# Mutating a minibinder against a lipocalin-like protein from Runella

The surface covered by the binder ran from a helical stretch of the target, across several strands, and out to the flanking loops, mixing nonpolar side chains with polar and charged ones. The target was a lipocalin-like domain-containing protein from Runella, possibly a single domain of it, and the binder was a 66-residue, three-helix minibinder. All structures and binding effects described here were computational predictions, not measurements.

Target sequence: MKKLLAQGVVTLLTLLAINHALSAQSIVGAWKRTAIITNYSDGKTTDDMAELTKAMPCTADIVYVFEANGNLSMRVPKGCPIPTVLSTWKLNGSTLTTSMKDLTNTDQVSISGNTMTTTHAYSPQDKYVPKGAKSMKIIYKKD

Starting binder: DAEEYGKIFYLVIHAFQELREFMAEVLKRQGVNIDDVDVNNLTPKQVEAIKQFLKEFPEKSKENAQ

In silico complex, binder last:
Amino acid sequence: MKKLLAQGVVTLLTLLAINHALSAQSIVGAWKRTAIITNYSDGKTTDDMAELTKAMPCTADIVYVFEANGNLSMRVPKGCPIPTVLSTWKLNGSTLTTSMKDLTNTDQVSISGNTMTTTHAYSPQDKYVPKGAKSMKIIYKKD
Amino acid sequence: DAEEYGKIFYLVIHAFQELREFMAEVLKRQGVNIDDVDVNNLTPKQVEAIKQFLKEFPEKSKENAQ
């Protein structure tokens, strides 16, 4: 019993440590948003990236820079009226927390090669959610 | 189209939180409190305020800015 429990605990801790280390290392770098997908309760999905960039063209060129020290910054194209506010990021397992001033956002994150996918599942506390929207998935590519 | 502008508002709030303060300031100048917005049922005044935000926001980077 003790040997089996100790071996199971070591195996579990090893798996958690590997997952944490891989996620933290792979998120460091520069990323560009390529898709904004809303999933609806009726099974529909939309990708609104093209519509967004048509309405606000300079948003297509924003680069998000995750630094190893926990800083998250943006490279904003010239003439884009987005303030260059320094944010922070923290990754706990697959849970990404980003903070900017008084705003904190929490997403699930999956990173595979040069693709990062963040997912936010909507709850009753989320405001400004379209009728039937369950979640938003954002896809980033390494810049 | 009110639906289109509701979607833009939604995308800014949830996908571009760094733009939230800028959008709130433009809306405030148009007499719209961002806290009163229902993306599923925009009033004409709210639609016009979001249009003004889009007018003030998007200039493409100019290749040869001086």

In each round, a script mutated the best design so far, called the template, and the variant was compared with it.

## Round 1: Positions 34 and 40

With binder isoleucine 34 changed to tryptophan and asparagine 40 to leucine, binding was predicted to be poorer. In this loop, Trp34 kept the backbone hydrogen bond to target Tyr128 and added packing against it. Leu40 still lay against target Pro130 and Lys131 but, lacking an amide, lost the hydrogen bonds to the backbone of Val129 and Lys131. That loss was a plausible cause, although the mutations were not tested separately. The template was kept.

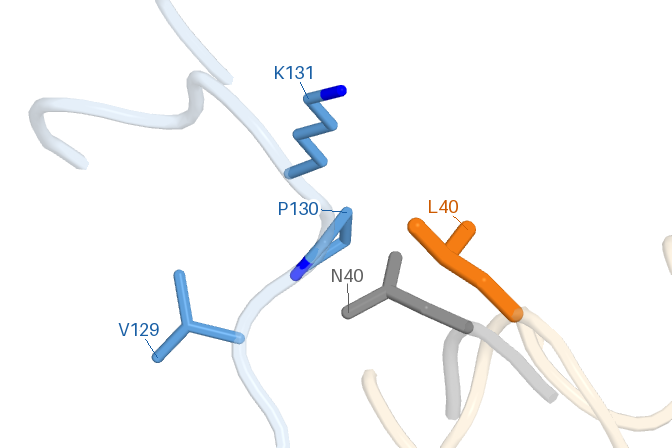
Asparagine 40 to leucine beside target Val129, Pro130 and Lys131, with the old side chain gray, the new one orange and target residues blue. Dashes in these pictures mark polar contacts in a single prediction; the text follows the consensus of the predictions, so the two can differ.

## Round 2: Position 57

For phenylalanine 57 to tryptophan, in binder helix 3, the takeaway was that predicted binding held steady. Phe57 had packed against target Met56, Cys58, Cys80, Pro81 and Ile82. The larger ring gave up Cys80 and Ile82 but retained the rest, suggesting that this nonpolar patch accepted either aromatic. The mutation was not adopted.

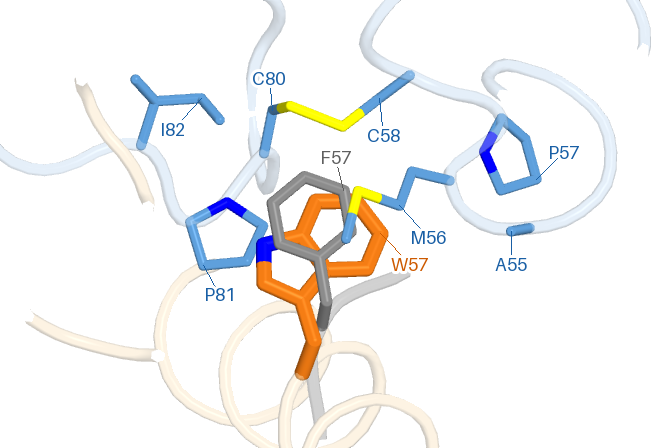
Phenylalanine 57 to tryptophan among target Met56, Cys58, Cys80, Pro81 and Ile82.

## Round 3: Position 64

Per the model, asparagine 64 to glutamine probably left recognition of the target intact. Binder Asn64, near the end of helix 3, had no persistent contact. The longer glutamine reached target Pro81, but this peripheral touch apparently added little, and the template stood.

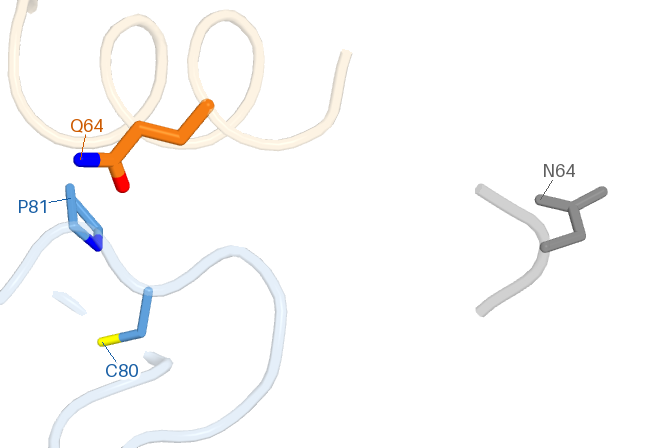
Asparagine 64 to glutamine near target Cys80 and Pro81, with the old binder laid onto the new pose.

## Round 4: Positions 17 and 54

When binder glutamine 17 went to tyrosine and leucine 54 to isoleucine, binding was likely to be comparable. In helix 2, Gln17 had only grazed target Met100, Leu103 and Asn105, whereas the tyrosine ring rested on Met100. In helix 3, residue 54 shifted from target Met56 to Ala55. Meanwhile, binder Glu18 lost Met100, so the packing seemed mostly redistributed. Neither mutation was kept.

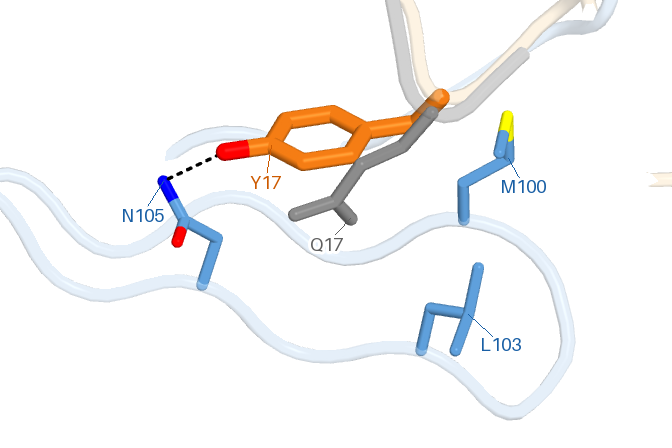
Glutamine 17 to tyrosine near target Met100, Leu103 and Asn105.

## Round 5: Position 59

The computed result for glutamate 59 to glycine was that binding held steady. Binder Glu59, in helix 3, had no lasting partner, and glycine only skimmed target Gly79 and Pro81. Removing the side chain thus sacrificed no interaction, though glycine generally makes helices less stable. The template was unchanged.

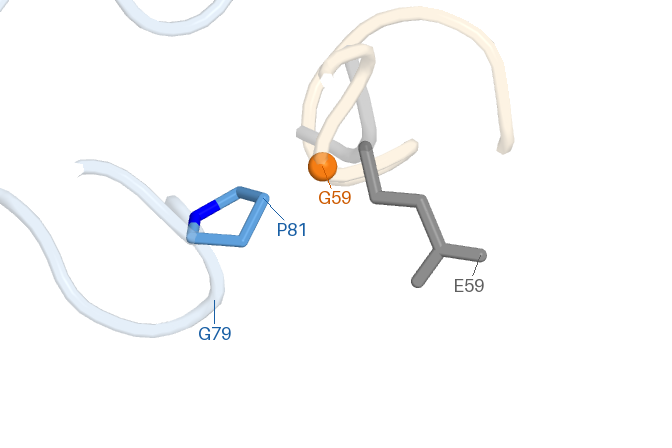
Glutamate 59 to glycine near target Gly79 and Pro81.

## Round 6: Position 14

According to the model, histidine 14 to arginine probably preserved recognition. Binder His14, in helix 1, had packed against target Tyr122 and Met136 and hydrogen-bonded to the Lys127 backbone. Arginine did the same, adding a hydrogen bond to target His120 and a salt bridge to Asp126. The cost of desolvating and ordering a long, charged side chain may have offset these gains. Histidine remained.

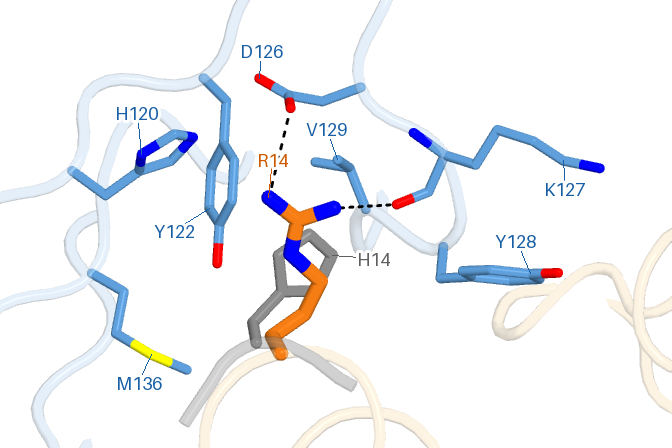
Histidine 14 to arginine beside target His120, Tyr122, Asp126, Lys127 and Met136.

## Round 7: Position 60

With lysine 60 changed to tyrosine, binding was expected to be comparable. Binder Lys60, in helix 3, had made no consistent contact, while tyrosine lay against target Pro81. Aromatic rings often pair well with proline, but here, as in round 3, reaching Pro81 was not enough to displace the template.

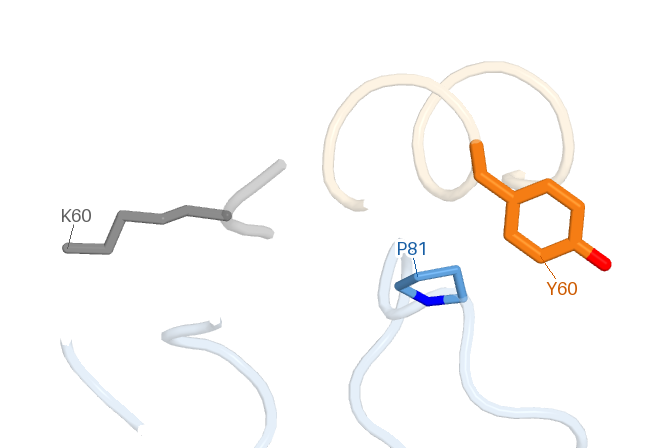
Lysine 60 to tyrosine beside target Pro81, with the old binder laid onto the new pose.

## Round 8: Position 61

For serine 61 to alanine, the takeaway was that predicted binding improved. Binder Ser61 had brushed target Lys78, and alanine only brushed Gly79 and Pro81, so its own contacts explained little. Its neighbors in helix 3 did more: Lys60 now packed against target Pro81, and Asn64 hydrogen-bonded to the Gly79 backbone. Being small and helix-favoring, alanine may have helped the helix settle against this target loop.

Binder Gln17 also gained a hydrogen bond to target Asn105, but that bond had appeared in earlier variants without benefit. The Ala61 design became the template.

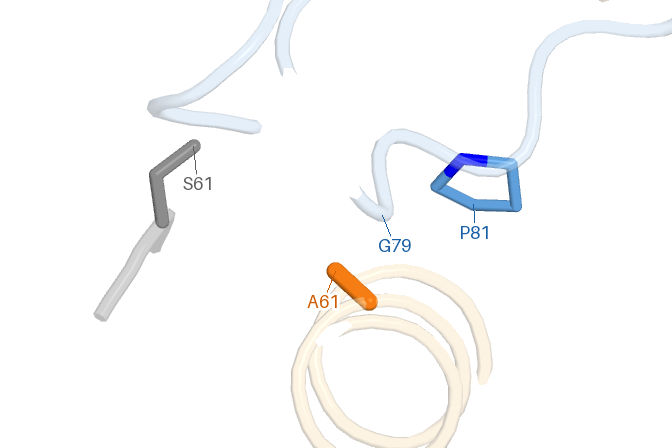
Serine 61 to alanine near target Gly79 and Pro81, with the old binder laid onto the new pose.

## Round 9: Positions 14 and 17

Per the model, binder histidine 14 to asparagine, together with glutamine 17 to phenylalanine, probably impaired recognition. Asn14 kept target Met136 but lost Tyr122, and its hydrogen bond moved from the backbone of Lys127 to that of Tyr128. Phe17 replaced the hydrogen bond to target Asn105 with packing. An aromatic at 17 had been tolerated in round 4, which cast suspicion on the shorter residue 14 without isolating it. Both mutations were discarded.

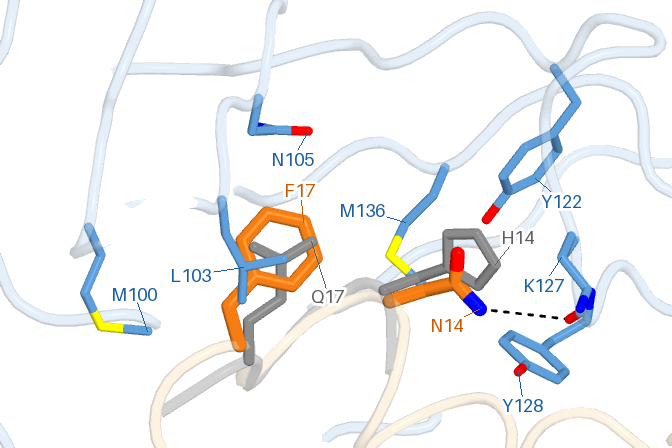
Histidine 14 to asparagine and glutamine 17 to phenylalanine, with target Asn105, Tyr122, Lys127, Tyr128 and Met136.

## Round 10: Positions 9 and 16

When binder phenylalanine 9 went to leucine and phenylalanine 16 to glutamine, binding was predicted to be better. Leu9, in helix 1, packed against target Tyr128 as its predecessor had. Phe16, in the turn between helices 1 and 2, had lain against target Arg33, Thr59, Ile62 and Ile82. Glutamine kept Ile82 and hydrogen-bonded to target Arg33 and Tyr64, so an amide appeared to suit this partly polar site, satisfying groups that a phenyl ring could not.

In the binder's long loop, Ile34 gained packing on target Tyr128 and Asp35 a backbone hydrogen bond to Lys127. Neither mutation could be credited alone, and both entered the template.

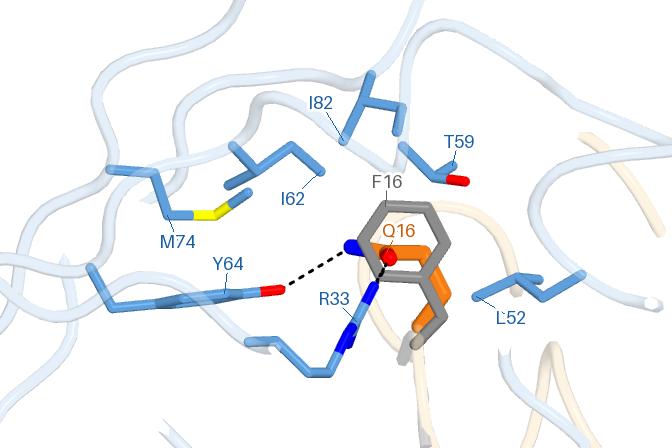
Phenylalanine 16 to glutamine among target Arg33, Thr59, Ile62, Tyr64 and Ile82.

## Round 11: Position 20

The prediction for arginine 20 to glutamate was that binding held steady. Binder Arg20, in helix 2, had leaned on target Leu103, whereas glutamate found no regular partner. Tolerance of both the lost contact and the reversed charge suggested a minor role for this position. The template was retained.

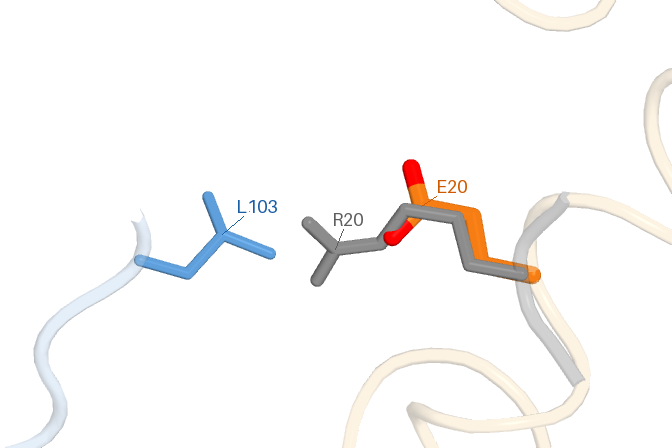
Arginine 20 to glutamate near target Leu103.

## Round 12: Positions 16 and 19

In the model, binder glutamine 16 to valine with leucine 19 to lysine probably impaired recognition severely. Val16 touched target Leu52 but lost Ile82 and the hydrogen bonds to Arg33 and Tyr64. Leu19, in helix 2, had packed against target Met56 and Ile82, and the charged lysine made no stable contact. Binder Lys60 and Asn64 also lost their hold on target Pro81 and Gly79. Removing polar pairing and a hydrophobic anchor together likely explained the large drop, in unknown proportions. The variant was set aside.

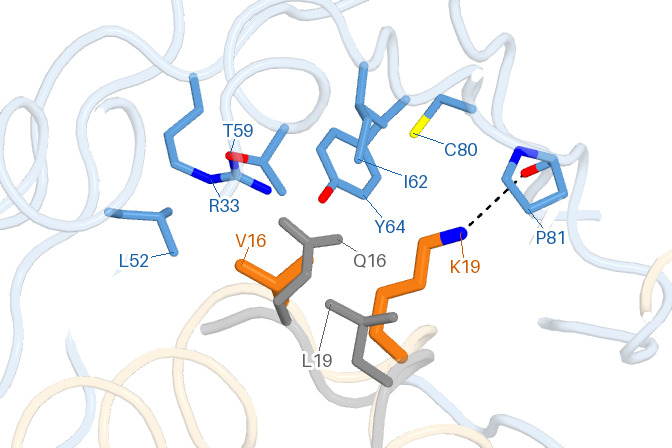
Glutamine 16 to valine and leucine 19 to lysine, with target Arg33, Leu52, Tyr64 and Pro81.

## Round 13: Position 18

With glutamate 18 changed to proline, binding was likely to be comparable in the model. Binder Glu18 had packed against target Met74, Ile82, Pro83 and Met100, and proline retained the methionines. The acidic group therefore seemed dispensable, and the site lay near the start of helix 2, where proline is often tolerated. The template stayed.

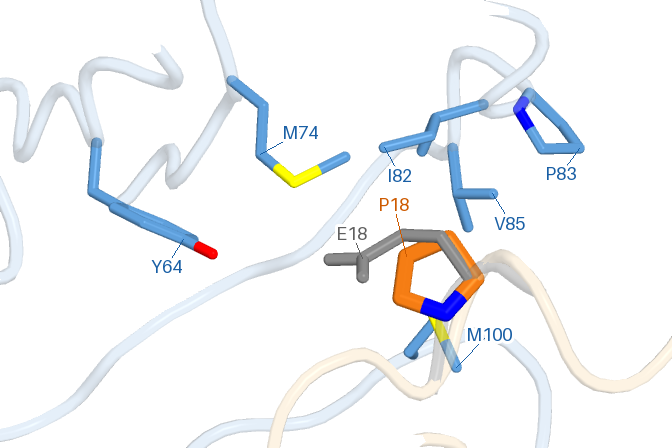
Glutamate 18 to proline among target Met74, Ile82, Pro83 and Met100.

## Round 14: Positions 11 and 53

For binder leucine 11 to tyrosine and phenylalanine 53 to isoleucine, the takeaway was that predicted binding deteriorated. Leu11, in helix 1, had packed against target Asp48 and Leu52. Tyrosine hydrogen-bonded to Asp48 and traded Leu52 for Glu51, while binder Lys7 lost its salt bridge to Asp48. In helix 3, Ile53 scarcely reached target Met56, on which the phenyl ring had rested. Either mutation could have loosened the fit along the target's helical stretch, and neither was kept.

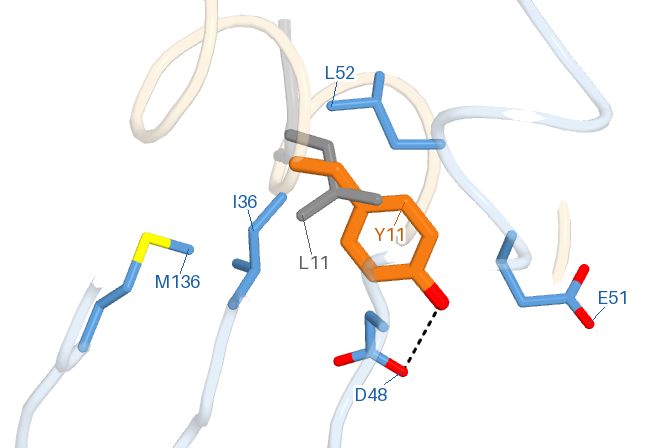
Leucine 11 to tyrosine beside target Asp48, Glu51 and Leu52.

## Round 15: Positions 35 and 57

Per the model, binder aspartate 35 to glycine with phenylalanine 57 to asparagine probably damaged recognition badly. The variant could not be placed on the target with confidence, so its contacts were unknown. In the template, Asp35 made a backbone hydrogen bond to target Lys127, and Phe57 covered Met56, Cys58, Pro81 and Ile82. A small amide would be a poor match for that nonpolar patch, but glycine might also have loosened the binder's loop. The template was kept.

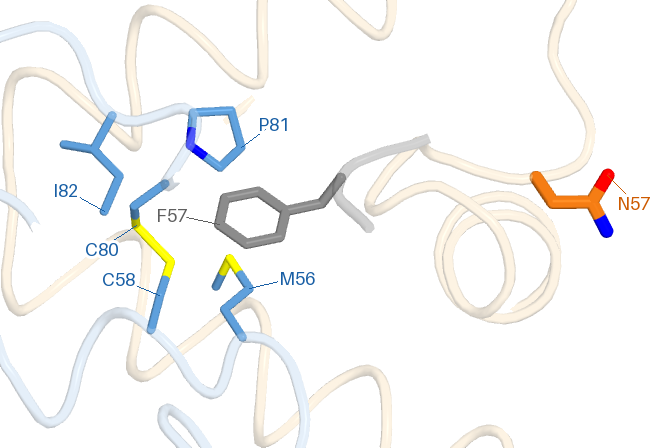
Phenylalanine 57 to asparagine near target Met56, Cys58, Pro81 and Ile82, with the variant laid onto the earlier design's pose.

## Round 16: Positions 21 and 61

When binder glutamate 21 went to proline and alanine 61 to lysine, binding was expected to be poorer. Pro21 lost the salt bridge to target Lys101 and may have distorted helix 2. Ala61 had by then settled against target Pro81, but lysine made no lasting contact, and binder Lys60 lost Pro81 too. The two effects could not be separated, and neither mutation was carried forward.

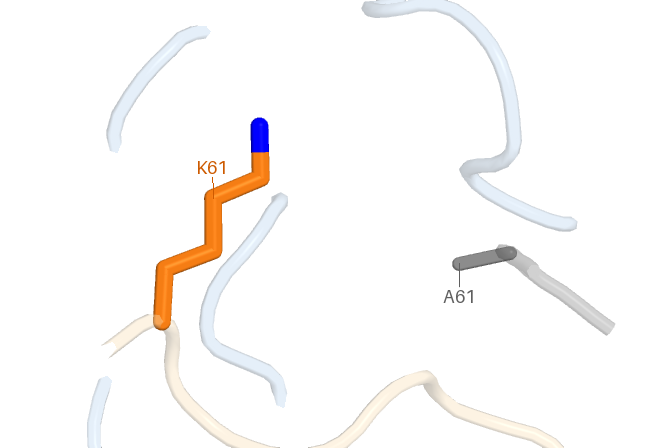
Alanine 61 to lysine, with the old binder laid onto the new pose and no target residue close enough to be drawn.

## Round 17: Position 18

For glutamate 18 to arginine, computed binding held steady. Binder Arg18 preserved the packing on target Met74, Ile82, Pro83 and Met100, and added hydrogen bonds to Ser87 and the Val85 backbone. Losses elsewhere, including binder Leu19 against target Met56, may have cancelled the gain. Together with round 13, this suggested that charge mattered little here. Glutamate remained.

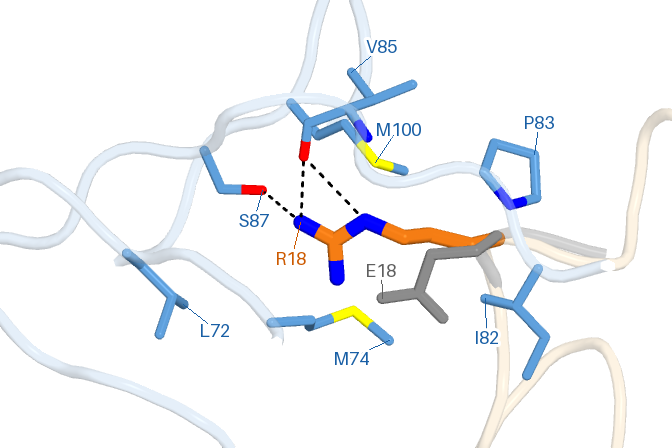
Glutamate 18 to arginine among target Met74, Ile82, Pro83, Val85, Ser87 and Met100.

## Round 18: Position 4

According to the model, glutamate 4 to aspartate probably left recognition intact. Binder Glu4, early in helix 1, had hardly touched target Glu51, and aspartate placed a like charge close to it. Any repulsion at this edge was presumably weak. The template stood.

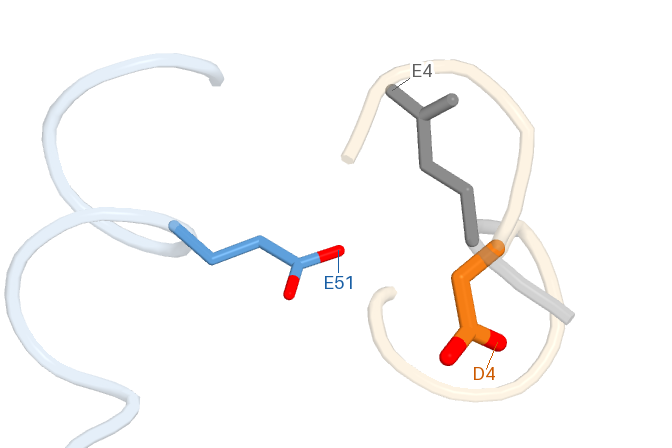
Glutamate 4 to aspartate near target Glu51.

## Round 19: Position 20

With binder arginine 20 changed to lysine, binding was predicted to be comparable. Lysine kept the positive charge but lost the packing on target Leu103. As in round 11, that contact appeared expendable, and the template was unchanged.

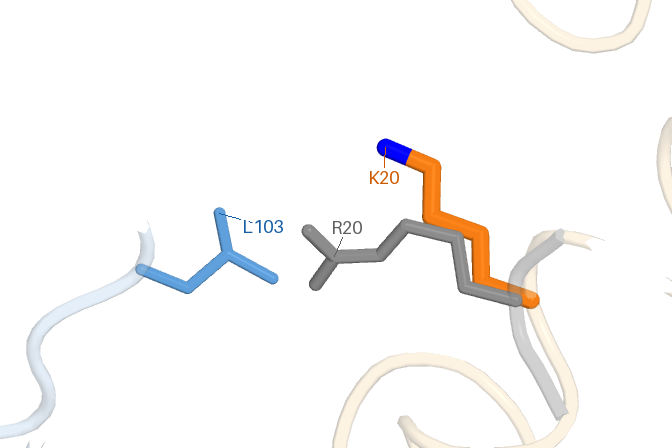
Arginine 20 to lysine near target Leu103.

## The resulting design

The best design was the template from round 10, carrying phenylalanine 9 to leucine, phenylalanine 16 to glutamine and serine 61 to alanine. It was predicted to bind far better than the starting binder, and its interface was modelled with confidence.

Final binder: DAEEYGKILYLVIHAQQELREFMAEVLKRQGVNIDDVDVNNLTPKQVEAIKQFLKEFPEKAKENAQ

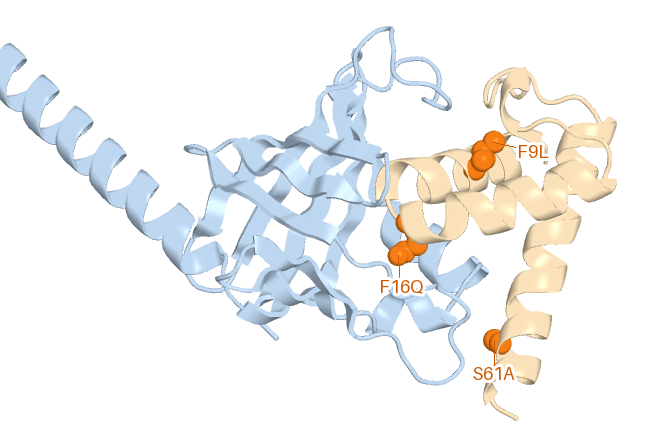
The whole final complex, with the target pale blue, the binder pale orange and the side chains that differ from the start as orange spheres.

## What the predictions favored for this target

The predictions favored nonpolar cover for the target's Leu52, Met56, Pro81 and Ile82, supplied by binder Leu11, Leu19, Phe53 and an aromatic at 57. Binder Leu9, Ile13 and Ile34 likewise gathered on target Tyr128. Small alanine at 61 suited the approach to the target's Gly79 and Pro81.

Polar groups were favored where they had specific partners: an amide at binder 16 for target Arg33 and Tyr64, histidine or arginine at 14 for Tyr122 and the Lys127 backbone, and asparagine at 40 for the backbone of Val129 and Lys131. Binder Lys7 and Glu21 paired with target Asp48 and Lys101. Binder Tyr10 and Ala15, never mutated, lay against target Met136 and hydrogen-bonded to Thr38 and Tyr122, and to Arg33, respectively.

The substitutions to avoid were those that put charged or polar side chains at the nonpolar anchors, removed paired hydrogen-bonding groups, or placed bulk at 61 or proline at 21. These cautions were inferences, since every setback came from a double mutation. Binder positions 4, 18, 20 and 59 tolerated the changes tried, and extra contacts alone often brought no predicted gain.